Client: The target is the BTB domain of human calicin: SFVLQNLNRQRKRKEYWDMALSVDNHVFFAHRNVLAAVSPLVRSLISSNDMKTADELFITIDTSYLSPVTVDQLLDYFYSGKVVISEQNVEELLRGAQYFNTPRLRVHCNDFL

The starting antibody Fv is: VH: QVQLQESGPGLVKPSETLSLTCTVSGFTPIFVLDHWVRQAPGKGLEWLGVIFSSGSTSYNTPFTSRLTISVDTSKNQFSLKLSSVTAADTAVYYCARSDQLGKTHWGQGTLVTVSS VL: EIVLTQSPDFQSVTPKEKVTITCRASQSIHKLLHWYQQKPDQSPKLLIKHAKTLMSGIPSRFSGSGSGTDFTLTINSLEAEDAATYYCQQYLSYPLTFGQGTKLEIK

The two are predicted to dock like this:
């Protein structure tokens, strides 16, 4: 949709962000409302006592579990609902769906397999 | 309340392997980072390495050939082995656990002396 | 490897004065920096995470600021119990690294 496309453009321009994902030497800025809507993990982290007074949410991701390339693809999916699944990326995308607890992406990955 | 406790021998002979275990009690999140850090007497903190929830590790550069960090999830423990020790490895060794939000808990530390 | 350089190495301070400790990173670490306090014969204690987020139970006289490469830990109105060594730590890039430490003593 138009709104989702504009939100993803704002993400890529690093505008109005209030959270970030850290993967090794990479930082990905994002918006809590978007990620909390798609990820129960992010929703639960925002609800923690540590985050009730914090301006920004920083989440550290195990780089051996999810690569920076895969995190970038997951963020596009979270903002657009669309992802191109291939033999090259399906296993990492499935790990990402498990990490963020996103059942619709898990189903898409499993359907490809 | 998360609590960490280091255990292991306080004296290790040169050329042998230093072996320590960290036992974690209290609530454990699904995704944690388990670290080993040391501090030589009178010196600063030196990060040794980490083991991730996935079982993967990352070691500080000087230790890549000598250091092994492992985990035993059934006992809620993680361990350090440092081979071929010398007097330069004498230090207080700390274990630490951090969560996805950067909150970090430390053990009390244990002194390991490398001496003949 | 990201090098953290603290300043000063040592400072002798009078109670109730404002103390400023700096940490400079060799490359941008955004806000992925912790501040630790370590008293003699004790383990490090996390004071501030993410450059400015004060941990629970830490007195409000402690504050942190900065982003990118330049970070500051401030103690407003120093108390005697604040005599300790302070370390910054980055957690953006492996290997994780600490600054060399800043020792504060009471005059």
């Amino acid at each position: 949709s138009f709104v989702l496309q504009n939100l993803n453009r704002q993400r890529k321009r690093k505008e109005y962000w209030d959270m970030a994902l850290s993967v090794d030497n990479h930082v990905f800025f994002a918006h809590r409302n978007v990620l909390a809507a798609v990820s129960p993990l992010v929703r639960s982290l925002i609800s923690s006592n540590d985050m009730k007074t914090a301006d920004e949410l920083f989440i550290t991701i195990d780089t051996s579990y999810l690569s920076p390339v895969t995190v970038d693809q997951l963020l596009d999916y979270f903002y657009s609902g669309k992802v191109v699944i291939s033999e090259q990326n399906v296993e990492e995308l499935l790990r990402g769906a498990q990490y963020f607890n996103t059942p619709r992406l898990r189903v898409h990955c499993n359907d490809f397999l | 309340q998360v609590q960490l406790q280091e255990s292991g021998p306080g004296l290790v002979k040169p050329s042998e392997t230093l072996s320590l275990t960290c036992t974690v009690s209290g609530f454990t999140p699904i995704f944690v980072l388990d670290h080993w850090v040391r501090q030589a007497p009178g010196k600063g903190l030196e990060w040794l390495g980490v083991i991730f929830s996935s079982g993967s590790t990352s070691y500080n550069t000087p230790f890549t050939s000598r250091l092994t960090i492992s985990v035993d999830t059934s006992k809620n423990q993680f361990s350090l082995k440092l081979s071929s020790v010398t007097a330069a490895d004498t230090a207080v060794y700390y274990c630490a656990r951090s969560d996805q939000l950067g909150k970090t808990h430390w053990g009390q530390g244990t002194l390991v002396t490398v001496s003949s | 490897e990201i090098v953290l350089t603290q300043s000063p190495d040592f400072q002798s301070v009078t109670p109730k004065e404002k103390v400023t400790i700096t940490c400079r990173a060799s490359q941008s670490i955004h806000k992925l920096l912790h501040w630790y306090q370590q008293k003699p014969d004790q383990s490090p204690k996390l004071l501030i995470k993410h450059a400015k987020t004060l941990m629970s139970g830490i007195p409000s006289r402690f504050s942190g600021s900065g982003s990118g490469t330049d970070f500051t830990l401030t103690i407003n109105s120093l108390e005697a119990e604040d005599a300790a060594t302070y370390y910054c730590q980055q957690y953006l890039s492996y290997p994780l690294t600490f600054g060399q430490g800043t020792k504060l003593e009471i005059k």

Where do they meet?

Consultant: Around the target's L57–T60 strand, neighboring strands and loops, and helical residues including L45 and Y99. All structures and binding changes here are computed, with no measurement to confirm them. Binder residues carry HC (heavy chain) or LC (light chain); unprefixed residues are the target's. Numbering is sequential along each chain.

Client: LC L32 rests against F58, and LC S93 against N25. Does LC L32H/S93N make binding less effective?

Consultant: Yes, far less in the prediction, so the start remains the current lead. No reliable pose emerges. Polar histidine may suit F58 poorly, but either replacement could be responsible.

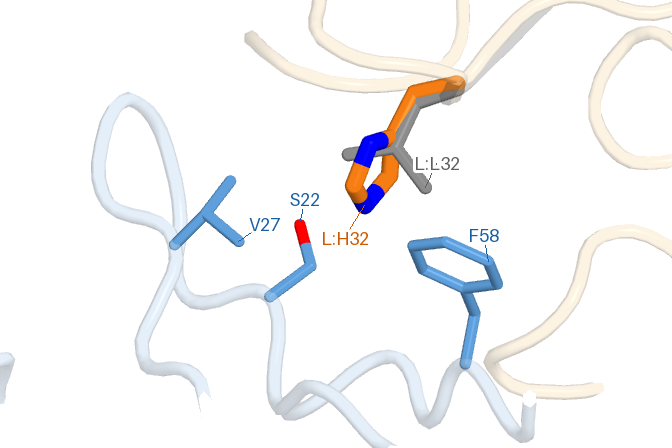
LC L32H is overlaid on the earlier pose near S22, V27 and F58, with the old side chain gray, the new orange and target residues blue. In every panel, a dashed line is a polar contact in that particular model; the text follows the consensus of the predictions, so the two can differ.

Client: LC H50 contacts F58, while LC Y94 grazes D24 and T60. Which way does binding move with LC H50E/Y94T?

Consultant: No real change is predicted, and the lead stays. LC E50 still meets F58 and hydrogen-bonds to its backbone, perhaps compensating for the lost ring. LC T94 only brushes D24.

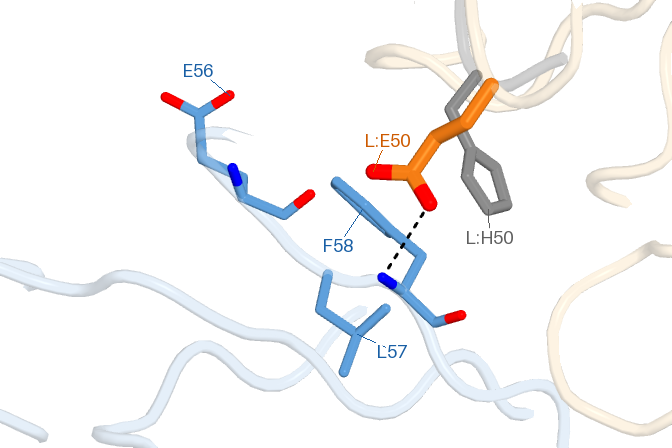
LC H50E is shown with E56, L57 and F58.

Client: LC L92 lies against N25. Is the LC L92Y variant stronger or weaker?

Consultant: Neither; it is modelled about on par and isn't kept. Tyrosine retains N25, hydrogen-bonds to its backbone and reaches V27, while HC K103 gains a salt bridge to D50. Extra contacts need not improve a design.

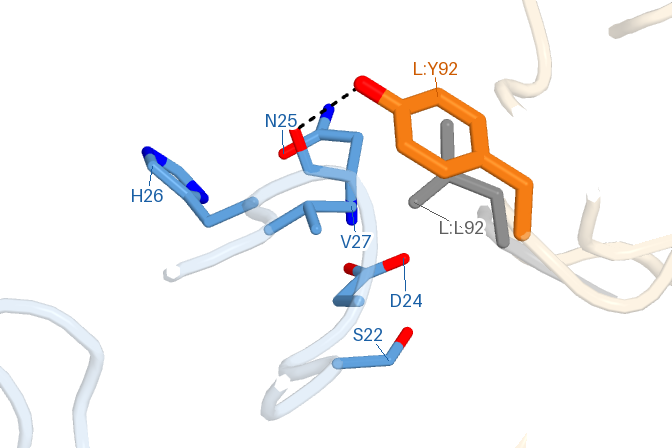
LC L92Y is shown with N25 and V27.

Client: HC L101 touches L45 and L57, and LC L32 touches F58. Does HC L101F with LC L32F raise binding?

Consultant: It doesn't; predicted binding falls, and both leucines stay. The rings keep those partners, and LC F32 adds S22 and V27, but LC K31 loses F58, LC K52 loses D55 and LC L92 loses N25. Added bulk may displace neighboring contacts.

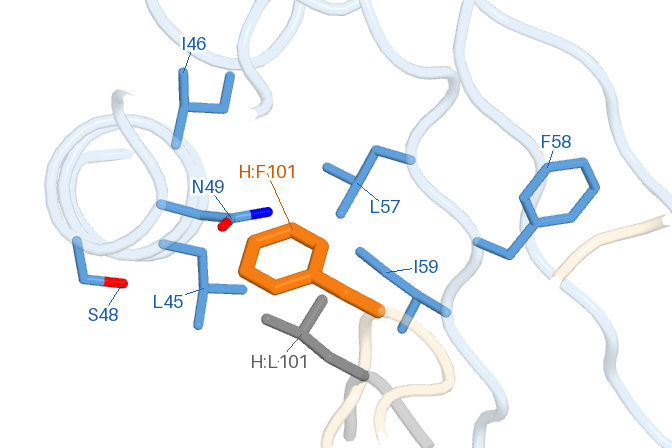
HC L101F is shown with L45, L57 and I59.

Client: HC Q100 hydrogen-bonds to Y99 and pairs backbones with T60; LC L92 contacts N25. Does HC Q100L with LC L92F weaken or strengthen association?

Consultant: It greatly weakens predicted association and is dropped. Without a dependable pose, the contacts cannot explain why or single out either replacement.

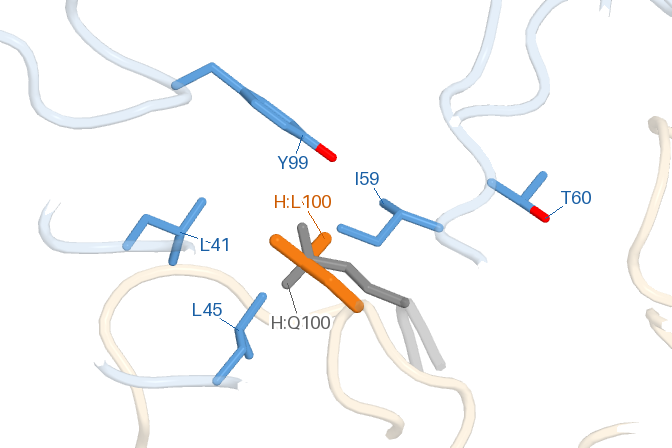
HC Q100L is shown with L45, T60 and Y99.

Client: HC F52 sits against D62, framework residue LC K49 salt-bridges D50, and LC H50 meets F58. Does HC F52Y with LC K49N/H50E make the binder less effective?

Consultant: Yes, it is computed to be much less effective, so the lead stands. Its placement is uncertain. Removing a positive charge and adding a negative one may be costly on this acidic surface, though the tyrosine could also matter.

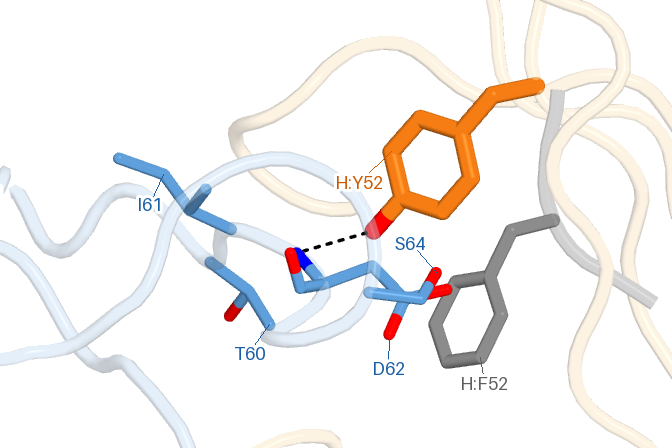
HC F52Y is shown with T60, D62 and S64.

Client: Which way does binding go when HC F52D alone replaces that ring beside D62?

Consultant: Sharply downward in the prediction; phenylalanine stays. No convincing pose is found. Aspartate probably sacrifices the ring's packing while bringing like charges together.

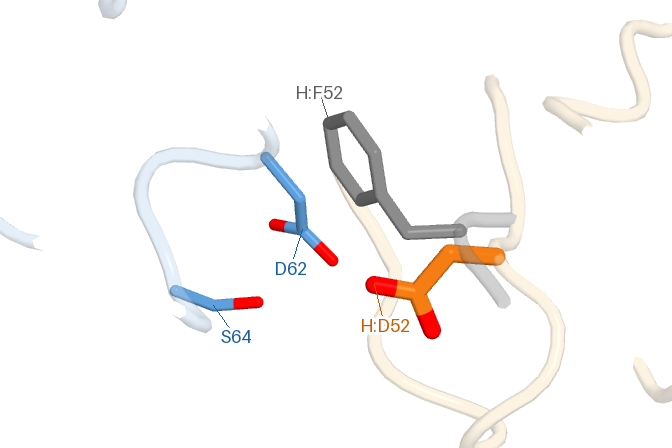
HC F52D is overlaid on the earlier pose near D62 and S64.

Client: HC L33 only skims T60. Is HC L33H stronger or weaker than the current lead?

Consultant: Stronger, as modelled, and it becomes the lead. Histidine settles against T60, suggesting that its flat, polar ring fits beside threonine better than leucine does. LC K52 also switches its salt bridge from D55 to E56.

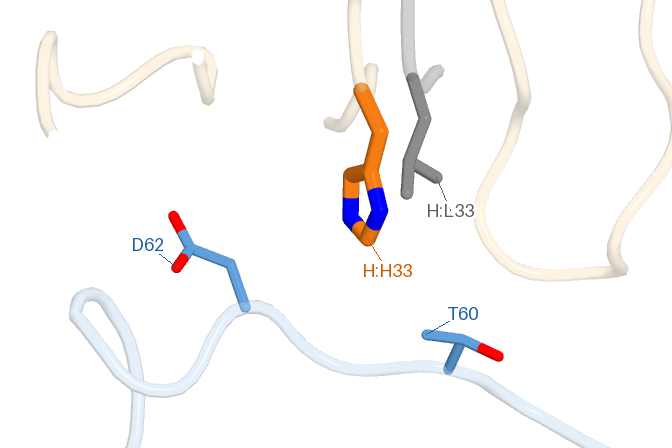
HC L33H is shown with T60 and D62.

Client: Now HC F31 contacts Y65 and Y99, LC Y94 makes a backbone hydrogen bond to D24, and LC S56 has no regular partner. Does HC F31P with LC S56N/Y94N raise binding?

Consultant: It doesn't; expected binding drops steeply, and the lead holds. HC P31 merely grazes L41 and Y99, LC N94 scarcely reaches D24, and LC N56 stays unengaged. Despite some gains elsewhere, HC H33 loses T60 and LC K52 loses E56. Removing both aromatics plausibly loosens the interface, and proline may reshape its loop.

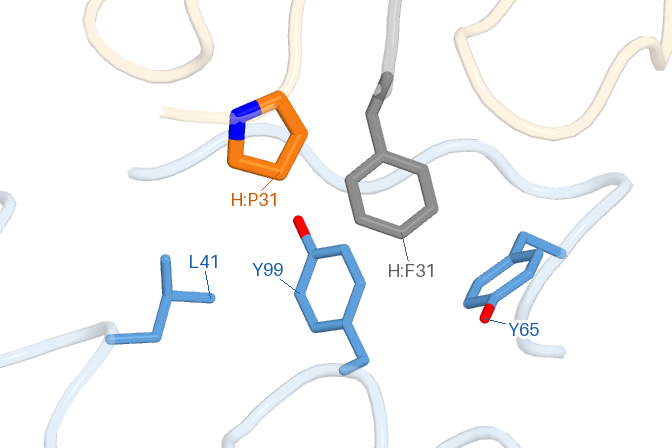
HC F31P is shown with L41, Y65 and Y99.

Client: HC S56 hydrogen-bonds to S64, while LC Y91 has no lasting target contact. Does HC S56G with LC Y91T weaken or strengthen association?

Consultant: It strengthens predicted association, and both replacements carry forward. The contacts don't explain this: glycine hardly touches S64, and threonine finds no steady partner. A change in loop shape is possible.

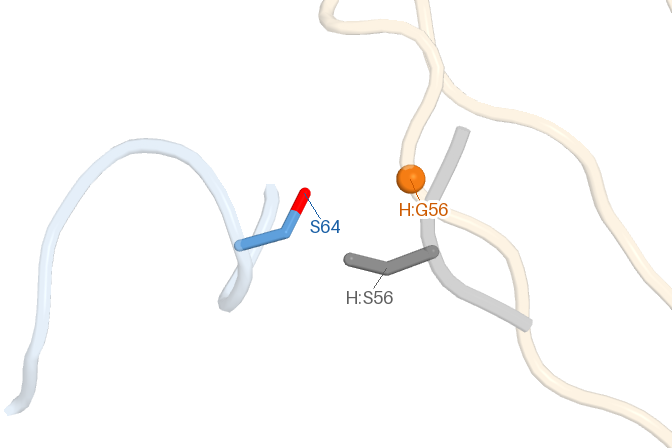
HC S56G is shown with S64.

Client: HC L101 nestles among L45, M51 and L57, while LC L92 and LC S93 meet N25. Does HC L101Q with LC L92D/S93D make binding less effective?

Consultant: Yes, far less by computation, so it is set aside. No pose is trustworthy. A polar amide in a hydrophobic patch and new acids near D24 could each hurt.

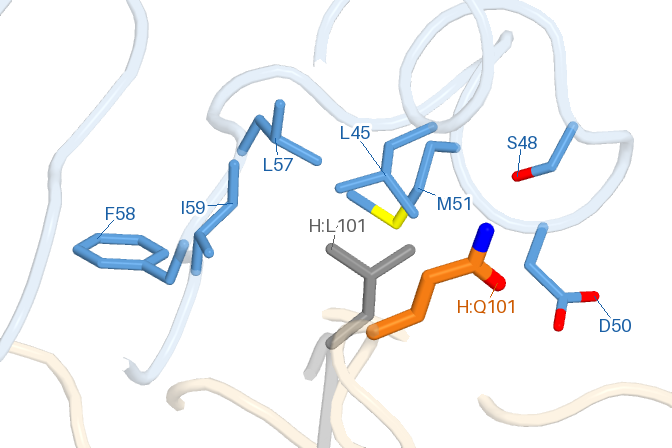
HC L101Q is overlaid on the earlier pose near L45, M51 and L57.

Client: HC K103 has no consistent target contact in the current lead. Which direction does HC K103Y take binding?

Consultant: Far downward in the model, so lysine stays. Tyrosine leans on D50, while HC H33 loses T60. Positive charge near D50 may help even without a steady salt bridge, or the ring may disturb nearby loops.

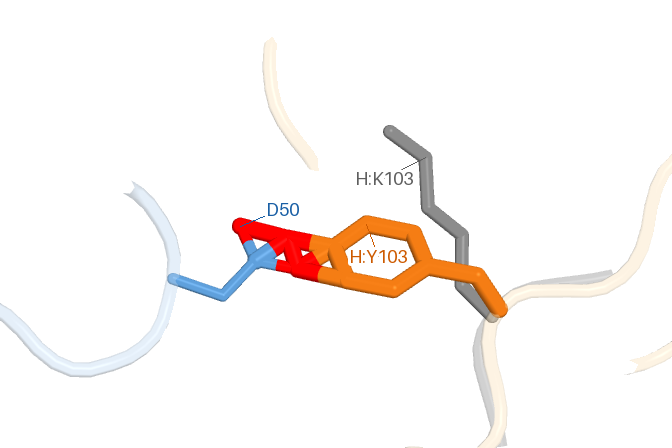
HC K103Y is shown with D50.

Client: HC F31 rests on Y65 and Y99, and HC F52 on D62. Is HC F31E/F52N stronger or weaker?

Consultant: Weaker, by prediction, and the lead is unchanged. Both keep their partners; HC E31 adds a hydrogen bond to Y99, and HC N52 bonds to D62 and S64. However, HC S54 loses its bond to D62. The new polar contacts apparently fail to repay the loss of aromatic surface.

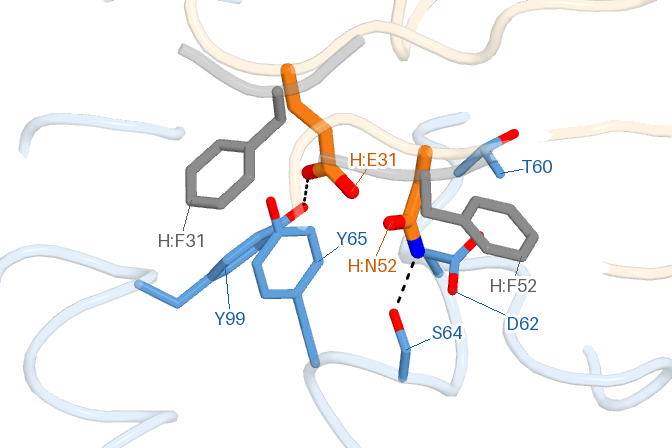
HC F31E/F52N is shown with D62, S64, Y65 and Y99.

Client: HC F31 touches those same target tyrosines, LC H30 contacts V27 and F29, and HC S58 lacks a stable partner. Does HC F31Y/S58K with LC H30Y weaken or strengthen association?

Consultant: It strengthens modelled association and becomes the lead. HC Y31 keeps Y99 but not Y65, LC Y30 retains V27 and F29, and HC K58 brushes D24 and T63. Broader coverage by LC Y30 or lysine's attraction to the acidic surface might help, but no replacement is isolated.

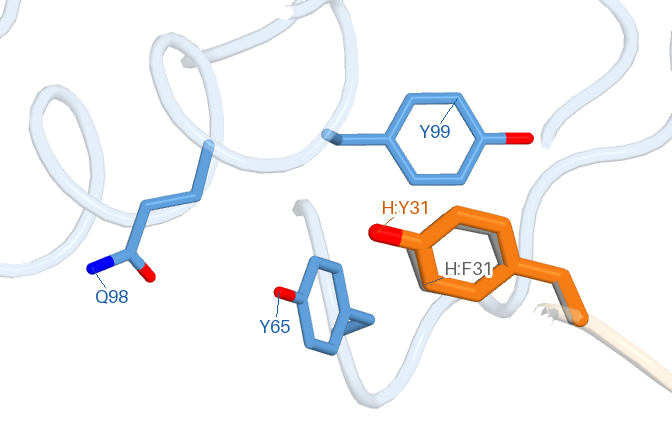
HC F31Y is shown with Y65, Q98 and Y99.

Client: HC Q100 still bonds to Y99 and the T60 backbone. Does HC Q100L alone raise binding?

Consultant: It doesn't; predicted binding is flat, so glutamine stays. Leucine preserves the backbone pairing and trades the Y99 bond for contact with L41, L45 and I59, seemingly an even exchange. Its earlier poor showing may therefore reflect LC L92F, the combination or the different background.

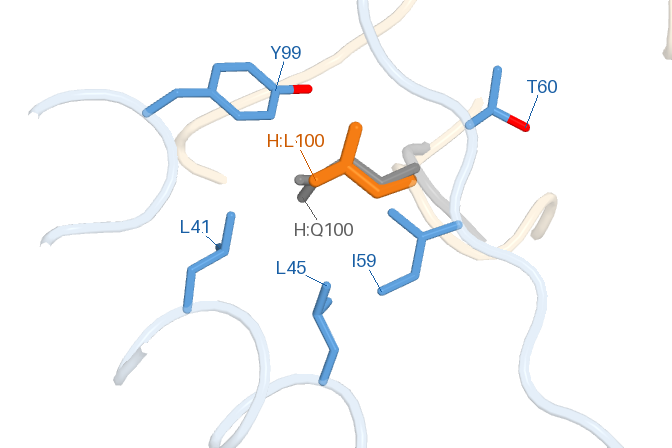
HC Q100L is shown with L41, L45, I59 and T60.

Client: Which design ranks best overall?

Consultant: The one combining HC F31Y/L33H/S56G/S58K with LC H30Y/Y91T, predicted to bind far better than the start and with a confidently modelled interface: VH: QVQLQESGPGLVKPSETLSLTCTVSGFTPIYVHDHWVRQAPGKGLEWLGVIFSSGGTKYNTPFTSRLTISVDTSKNQFSLKLSSVTAADTAVYYCARSDQLGKTHWGQGTLVTVSS VL: EIVLTQSPDFQSVTPKEKVTITCRASQSIYKLLHWYQQKPDQSPKLLIKHAKTLMSGIPSRFSGSGSGTDFTLTINSLEAEDAATYYCQQTLSYPLTFGQGTKLEIK

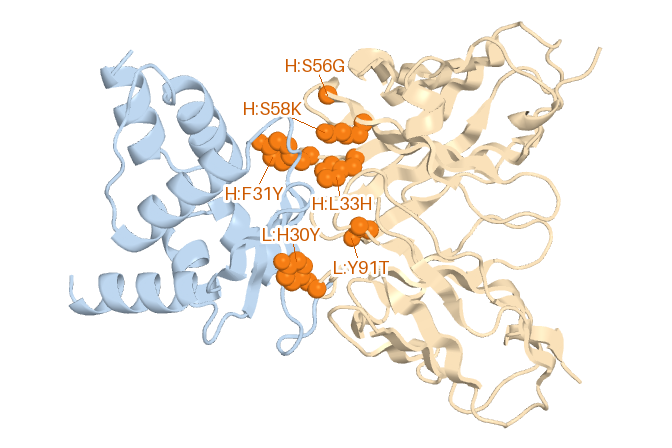
The final complex is shown with the target pale blue, the binder pale orange and side chains differing from the start as orange spheres.

Client: What does this target want from a binder?

Consultant: Around the central strand, the predictions favor backbone pairing between HC 100 and T60, with either glutamine or leucine, and histidine at HC 33 against T60. They favor leucines at HC 101, against L45, L57 and I59, and at LC 32, against F58. Larger or more polar residues there fare worse, though only combinations show this.

Around that core, they favor aromatics at HC 31 against Y99, HC 52 against D62, and LC 30 against V27 and F29. HC S54 supplies hydrogen bonds to D62 and S64, LC 92–94 holds D24 and N25, and LC K31 and LC K52 complement E56. HC G56 and LC T91 are favored as a pair.

The predictions argue against aspartate at HC 52, tyrosine in place of HC K103, and giving up the rings at HC 31 and HC 52 together for extra hydrogen bonds.